The starting design is a 125-residue nanobody directed at a DUF6916 domain-containing protein from the Rhizobium/Agrobacterium group, where it sits across several strands and a neighbouring helix. All structures and binding effects described here are computed, not measured.

Target sequence: MIGLILDAAKFTPYIGDDFTLTAQETVINAVLAKVVEYPASTAPGAARTAFSLFLCVQHNAFPDIQSGDYAIEHRSLDKIGLAYIERILSPQPDVIRLEVAFN

Starting design: QVQLQESGGGLVQPGSSLRLSCAASGFHFEFSYMHWVRQAPGKGPEWVSIIEGLDDETNYATSVKGRFSISRDNPSKTLYLQMNSLRPEDSAVYYCARGVPLRPGPLVDFKIKYRGQGTQVTVSS

Predicted starting complex, target first:
């Protein structure tokens, strides 16, 4: 299965589902809320359009979540693997918003 | 277990307004794409409106744009459809639904995963 590339369309069926984020012994449940493509930010000849996943966590569940590398898992997707997850500004104060960029 | 319960339908005259409600439970309502779908007797289902879970972006079928407004209240897990300037061709059973987009981009290509039992709207003089 060489050339099996995760693109944005692989994730859209799972919007609204729990994803598990694991860093060392920390396990965080986050909800995939949005998938956004960035064609203008995609290098010429790239194998896929650049995209981001937006994952959300209720603030009261994991208020101290940090940006960093996490293993990302979903029951219906084969291993997504380690990815850098950035905690970004959230316009909703009760929600933690996380972004995972795929270039 | 996903549950969706619509209410607020009724018999009204042309030009009237109605507000439909949908009580939701059993899923992450606040981050899900929610829809209204309607079905008139003897016809296939017709998509009416969508609201995005994260940033509340909306889209509407051309037949209702400018007359209908979708909204949500996340604390109460309630979806709404405000229907103004009702016409006889709006008569249908209205269903609240949870769906997903088939691809990134405009809110036009999606798959319905769950819907409720519906509420009847009848517009008749």
């Amino acid at each position: 299965m060489i050339g099996l590339i995760l693109d944005a369309a692989k994730f859209t069926p799972y919007i609204g589902d729990d994803f598990t984020l694991t860093a060392q012994e920390t396990v965080i449940n986050a909800v995939l809320a949005k998938v956004v493509e960035y064609p203008a930010s995609t290098a010429p000849g790239a194998a896929r359009t650049a995209f981001s996943l937006f994952l959300c966590v209720q603030h009261n569940a994991f208020p101290d979540i940090q940006s960093g590398d996490y293993a990302i898992e979903h029951r219906s997707l084969d291993k997504i693997g380690l990815a850098y997850i950035e905690r970004i500004l959230s316009p909703q104060p009760d929600v933690i918003r996380l972004e995972v960029a795929f270039n | 277990q996903v549950q969706l319960q619509e209410s607020g339908g009724g018999l009204v005259q042309p030009g009237s307004s109605l507000r439909l409600s949908c009580a939701a439970s059993g899923f992450h309502f606040e981050f899900s794409y929610m829809h209204w779908v309607r079905q008139a007797p003897g016809k296939g289902p017709e998509w009416v409106s969508i609201i995005e879970g994260l940033d509340d972006e909306t889209n509407y079928a051309t037949s209702v744009k400018g007359r209908f407004s979708i909204s949500r209240d996340n604390p109460s897990k309630t979806l709404y459809l405000q229907m103004n300037s009702l016409r006889p061709e709006d008569s249908a059973v209205y269903y609240c639904a949870r769906g997903v987009p088939l691809r990134p981009g405009p809110l036009v290509d999606f798959k319905i995963k769950y819907r409720g039992q519906g509420t009847q709207v009848t517009v008749s003089s």

Numbering is sequential along each chain and follows no antibody scheme. In CDR1, F31 lies on a hydrophobic patch formed by target V31, A33, C56 and V95. In CDR2, L54 rests beside it, while E52 and D55 form salt bridges to target K34, and D55 also to target R97. CDR3 pairs R98 and K113 with target D17 and sets P104 between the helix and a strand. Each step is compared with the working design, the best one so far.

Step 1 combines E52S and V100L, which in the prediction seem to hurt binding badly. Beforehand, binder E52 forms a salt bridge with target K34, and V100 rests on target P13. Serine removes the charge and leucine adds bulk, so either could be responsible, but the variant cannot be placed reliably enough to inspect.

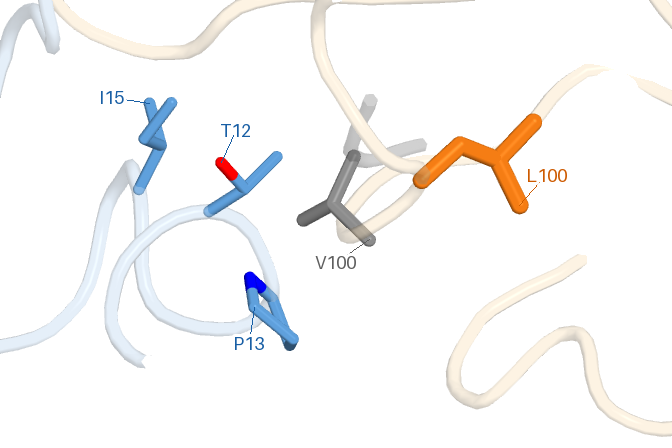
V100L beside target T12, P13 and I15, with the old side chain in gray, the new one in orange and target residues in blue. In every panel, a dashed line is a polar contact in that particular model; the text counts only contacts that most of the models share.

Step 2 introduces P106S, and the complex is predicted to be more stable. Neither proline nor serine keeps a contact with the target, so contacts do not explain the gain. Releasing proline's backbone constraint may help CDR3 settle. P106S enters the working design.

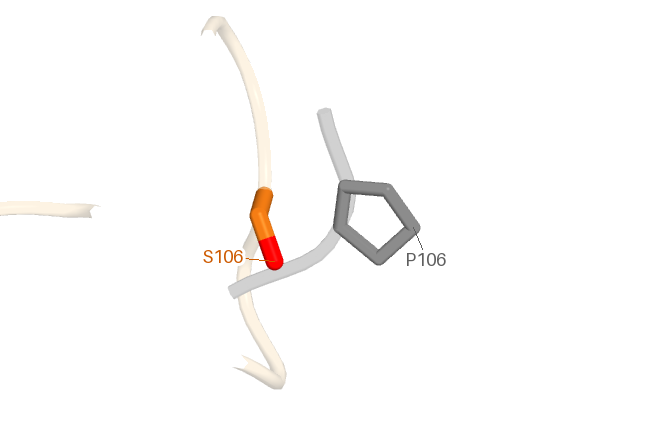
P106S, with no target residue near enough to draw.

Step 3 makes the F31D and L54Y variant, which is expected to bind far less strongly. In the working design, F31 covers the hydrophobic patch, and L54 lies against target A33, K34, F54 and R97. The variant has no dependable pose. Burying aspartate on nonpolar surface is probably costly, though the larger tyrosine may also contribute.

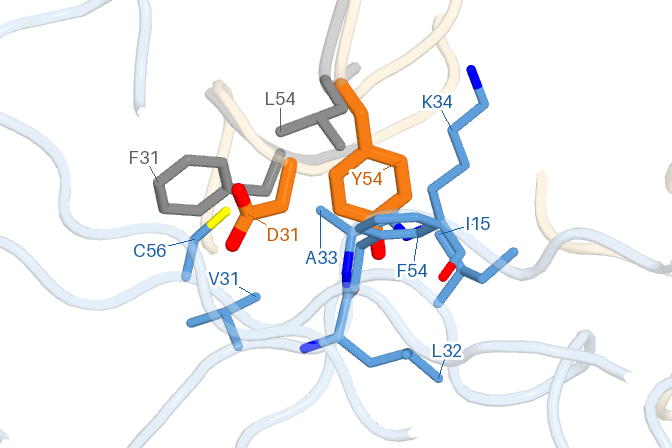
F31D and L54Y, overlaid on the earlier pose, near target V31, A33, K34, F54 and C56.

Step 4 pairs P104L with G105A, which seem to hurt modelled binding. Leucine keeps proline's contacts with target T12, V35 and E37 but loses target A8. The backbone hydrogen bond from binder G105 to target V35 also disappears. Proline and glycine may together shape a turn that their replacements reproduce poorly.

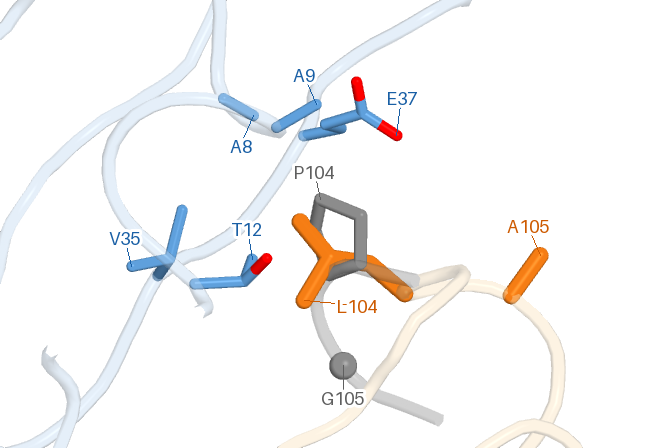
P104L and G105A beside target A8, T12, V35 and E37.

In step 5 the binder acquires H28F and F31E, and the computed complex is much less stable. No reliable placement emerges. Phenylalanine cannot make the hydrogen bond that H28 offers target D18, and glutamate brings charge to the patch under binder F31. Both acidic replacements of F31 fare badly, although neither is tested alone.

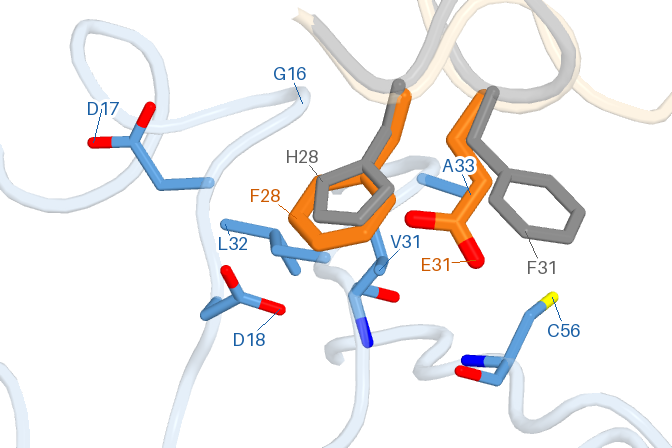
H28F and F31E, overlaid on the earlier pose, near target D18, V31, A33 and C56.

Step 6 tests H28Y, a variant predicted to bind less strongly. Like histidine, tyrosine hydrogen-bonds to target D18 and lies against target D18 and V31. The contacts leave the loss unexplained, though the smaller ring may simply fit more comfortably.

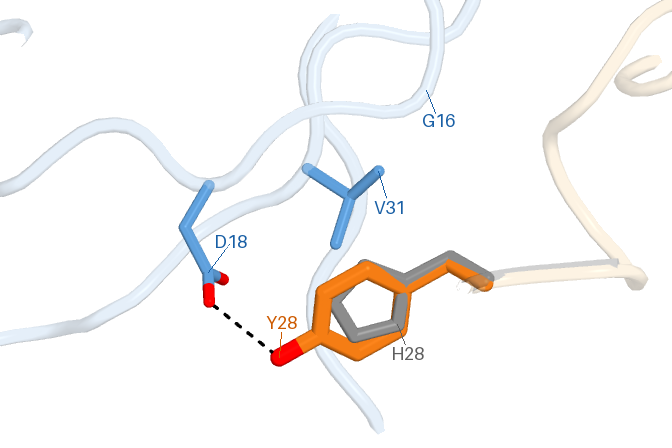
H28Y beside target G16, D18 and V31.

Step 7 is E57D, which seems not to matter for predicted binding. Both acids only graze target K34, so shortening the side chain while keeping its charge probably alters little. The working design retains E57.

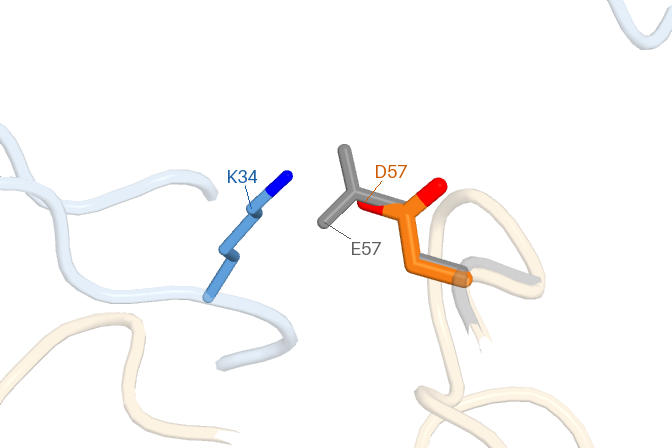
E57D beside target K34.

Step 8 brings in R98S and P104I, and the complex is expected to be less stable. Serine loses arginine's salt bridge to target D17 and its hydrogen bond to the backbone of target I15. Isoleucine keeps proline's contacts and adds target V36, but hydrogen bonds from binder P101 to target T12 and from binder K113 to target P13 vanish. The lost polar contacts plausibly outweigh the extra packing.

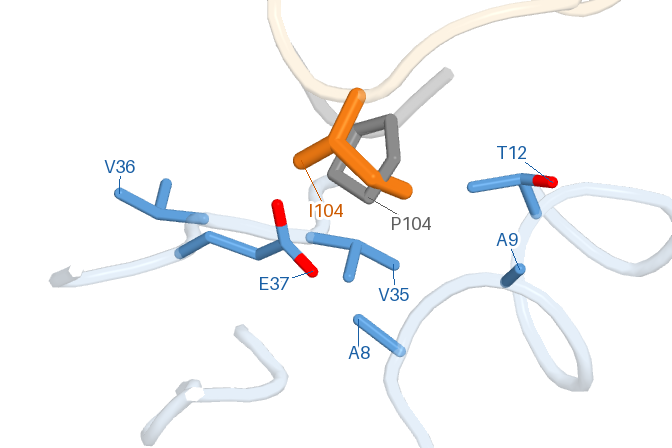
P104I among target A8, T12, V35, V36 and E37.

Step 9 gives the P101L and P104E variant, computed to bind much more weakly. Binder P101 ordinarily rests on target T12 and I15, and P104 touches target E37. The variant finds no trustworthy pose. Removing both prolines may loosen CDR3, and the new glutamate could be repelled by target E37.

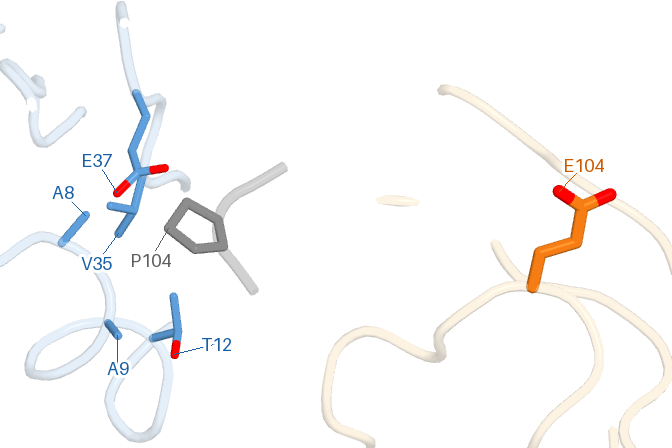
P104E, overlaid on the earlier pose, near target A8, T12, V35 and E37.

Step 10 joins E30Q with K111D, and the pair seems to help predicted binding. Glutamine preserves the hydrogen bond to target Q58, while binder position 111 has no lasting target contact either way. Elsewhere, binder E57 replaces D55 in a salt bridge to target K34, and binder P101 loses its hydrogen bond to target T12. These shifts do not clearly explain the gain. Both changes are carried forward.

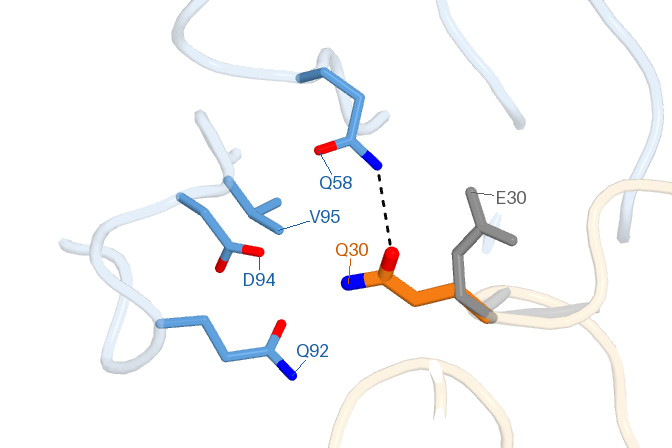
E30Q beside target Q58, Q92, D94 and V95.

With Q30L and S32M in step 11, the modelled complex is far less stable. Leucine cannot hydrogen-bond to target Q58 and only brushes that area. Methionine presses against target I15 and G16, where serine hardly reaches, and binder R98 loses its bonds to target I15 and D17. The longer side chain may be crowding out the arginine.

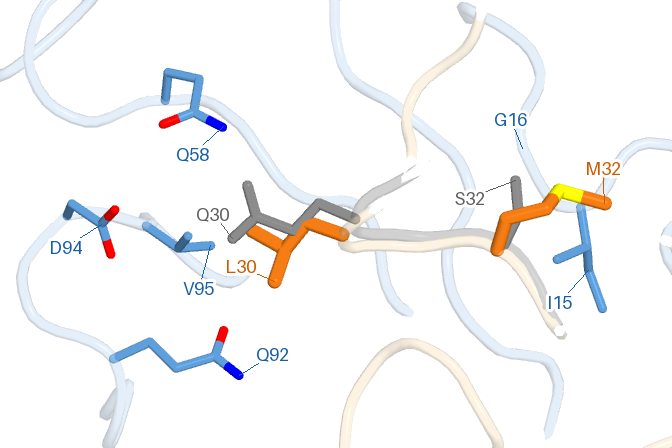
Q30L and S32M near target I15, G16, Q58, Q92 and V95.

Step 12 tests the F31Y and D56G variant, predicted to bind about as strongly as the working design. Tyrosine stays on target V31, A33 and C56, giving up target V95 and gaining a hydrogen bond to target Q58. Binder Q30 loses its own bond to that residue, and binder D55 replaces E52 in pairing with target K34. Binder position 56 makes no steady contact before or after. The patch appears to accept either aromatic ring, but neither change is kept.

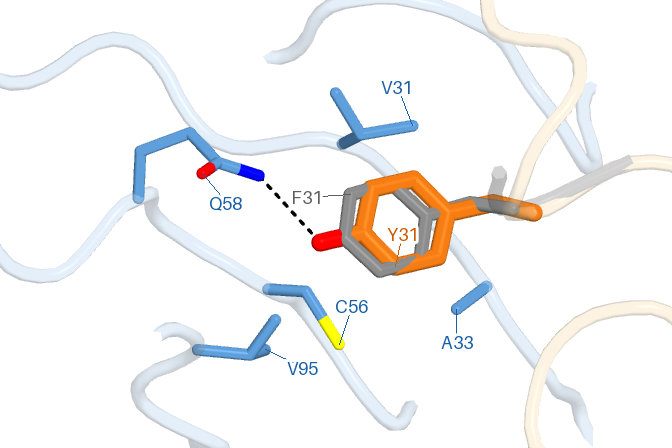
F31Y beside target V31, A33, C56, Q58 and V95.

Step 13 applies L54D and E57Y, which seem to hurt computed binding severely. Aspartate replaces a leucine packed against target A33, K34, F54 and R97, and tyrosine removes an acid paired with target K34. Either loss could matter, and the variant's position is too uncertain to show new contacts.

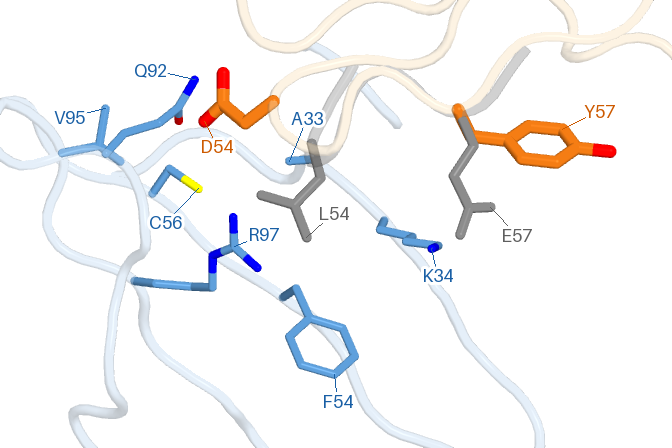
L54D and E57Y, overlaid on the earlier pose, near target A33, K34, F54 and R97.

In step 14 the binder takes on L54F and R103S, and the complex is predicted to be more stable. Phenylalanine keeps leucine's partners and adds contact with target C56 and a backbone hydrogen bond to target R97. Binder position 103 only skims target T12 with either residue. Fuller packing by the ring is a plausible cause, although the two changes are not separated. Both join the working design.

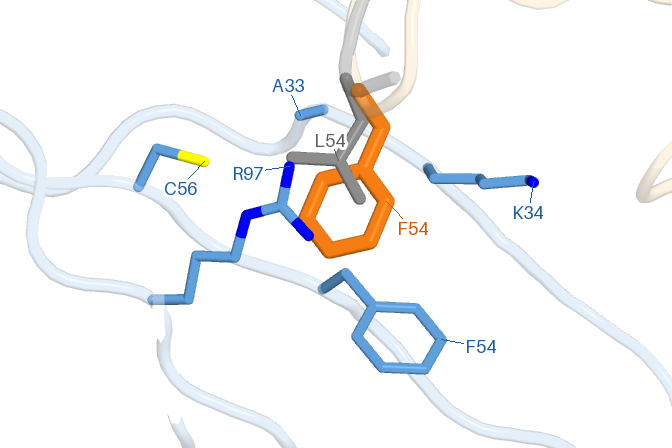
L54F among target A33, K34, F54, C56 and R97.

Step 15 makes the F54L and D55S variant, which is expected to bind far less strongly. Leucine loses touch with target F54 and C56. Serine gives up the salt bridge to target R97 and merely grazes target K34. Thinner packing and a missing charge pair may well compound each other.

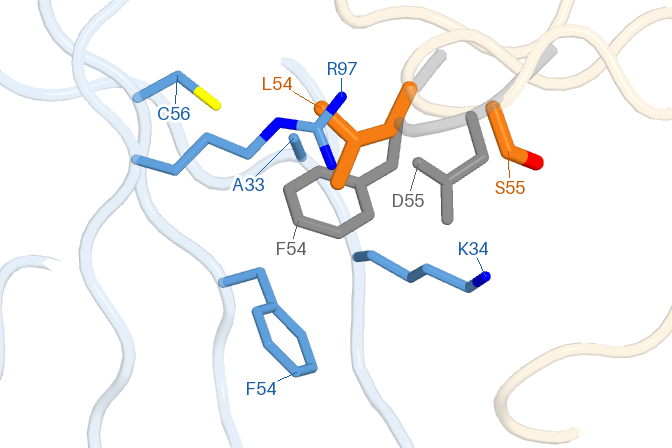
F54L and D55S beside target A33, K34, F54, C56 and R97.

Step 16 is L102F, which seems to hurt predicted binding greatly. Leucine makes only glancing contact with target T12, and phenylalanine holds no contact. Nearby, however, binder P104 comes away from target A8, T12 and V35. The bulkier ring probably rearranges CDR3, suggesting that a residue can matter through the way it positions its neighbours.

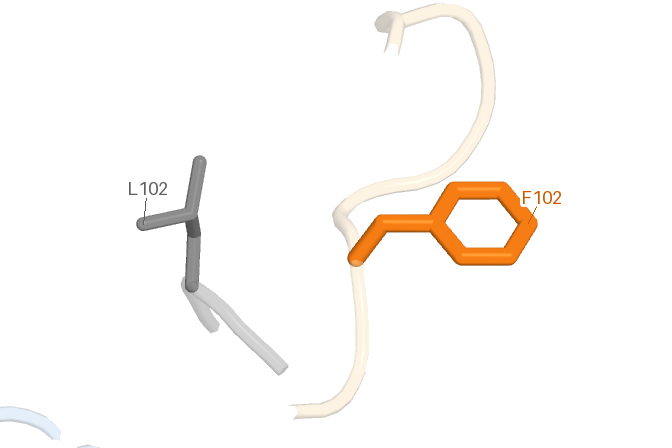
L102F, with the old binder overlaid on the new pose and no target residue near enough to draw.

Step 17 introduces Y33W and P104H, and the complex is computed to be much less stable. In the working design, Y33 leans on target I15 and P104 nestles among target A8, T12, V35 and E37. Both replacements are larger and may not fit, but there is no reliable pose to confirm this.

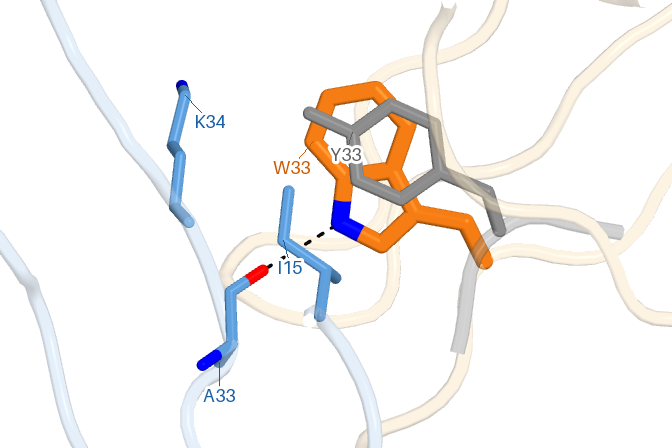
Y33W beside target I15, A33 and K34.

Step 18 yields the F54D and R98H variant, predicted to bind far more weakly. The new aspartate takes over binder D55's salt bridge to target R97 but loses the ring's packing against target F54 and C56. Histidine does not maintain the link to target D17, and binder G105 loses its backbone bond to target V35. An exchanged salt bridge apparently cannot offset these losses.

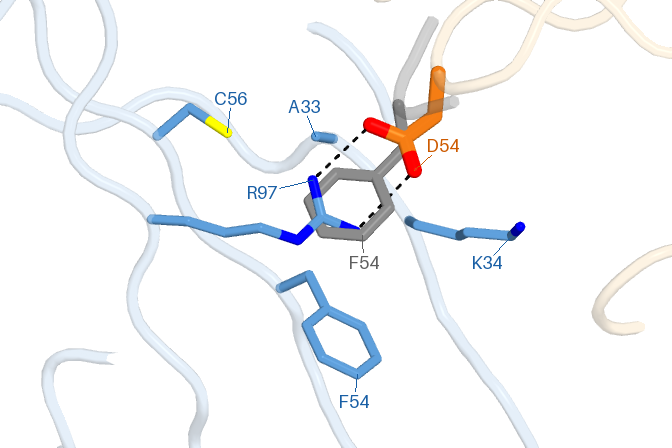
F54D among target A33, K34, F54, C56 and R97.

Step 19 combines Q30E and D111K, which seem to hurt modelled binding. Glutamate hydrogen-bonds to target Q58, which Q30 by now only brushes, and binder position 111 still has no steady contact. The contacts do not account for the decline, but it agrees with step 10, which this pair reverses.

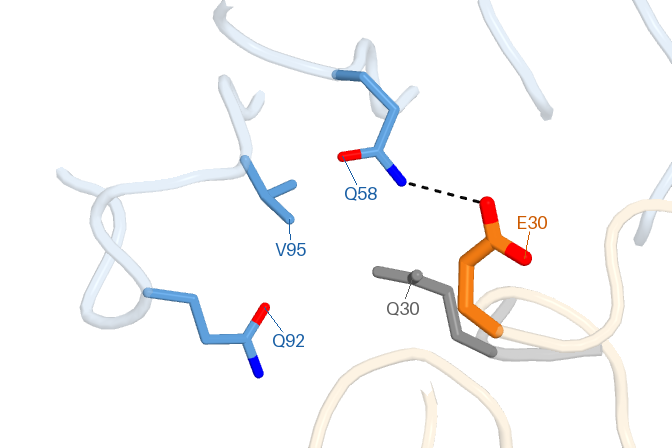
Q30E beside target Q58, Q92 and V95.

The best design overall is the one from step 14. It carries E30Q, L54F, R103S, P106S and K111D, and its predicted binding is far better than that of the starting design.

Final design: QVQLQESGGGLVQPGSSLRLSCAASGFHFQFSYMHWVRQAPGKGPEWVSIIEGFDDETNYATSVKGRFSISRDNPSKTLYLQMNSLRPEDSAVYYCARGVPLSPGSLVDFDIKYRGQGTQVTVSS

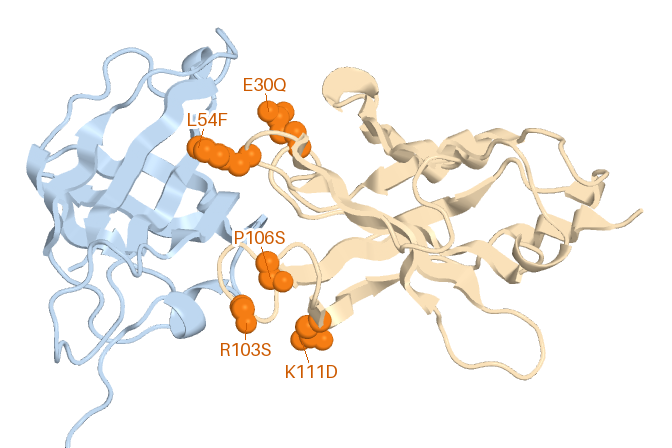
The whole final complex, with the target in pale blue, the binder in pale orange and side chains that differ from the start as orange spheres.

Against this target, the predictions favor an aromatic centre bordered by complementary charges. Binder position 31 suits phenylalanine, or apparently tyrosine, over target V31 and C56. Binder position 54 suits phenylalanine against target A33, K34, F54, C56 and R97. Around them, acids at binder positions 52, 55 and 57 meet target K34 and R97, binder R98 pairs with target D17, and histidine is preferred to tyrosine at binder position 28, beside target D18.

In CDR3, the predictions favor keeping P101, L102, P104 and G105, which appear to hold the loop against the target's helix and the backbone of target V35. They also prefer binder S106, and Q30 together with D111, for reasons the contacts do not reveal. They disfavor acids at binder positions 31 and 54, added bulk at positions 32, 102 and 104, and loss of the salt bridges to target D17 and R97. Most of these preferences rest on paired changes, so they are firmer as a pattern than for any single residue.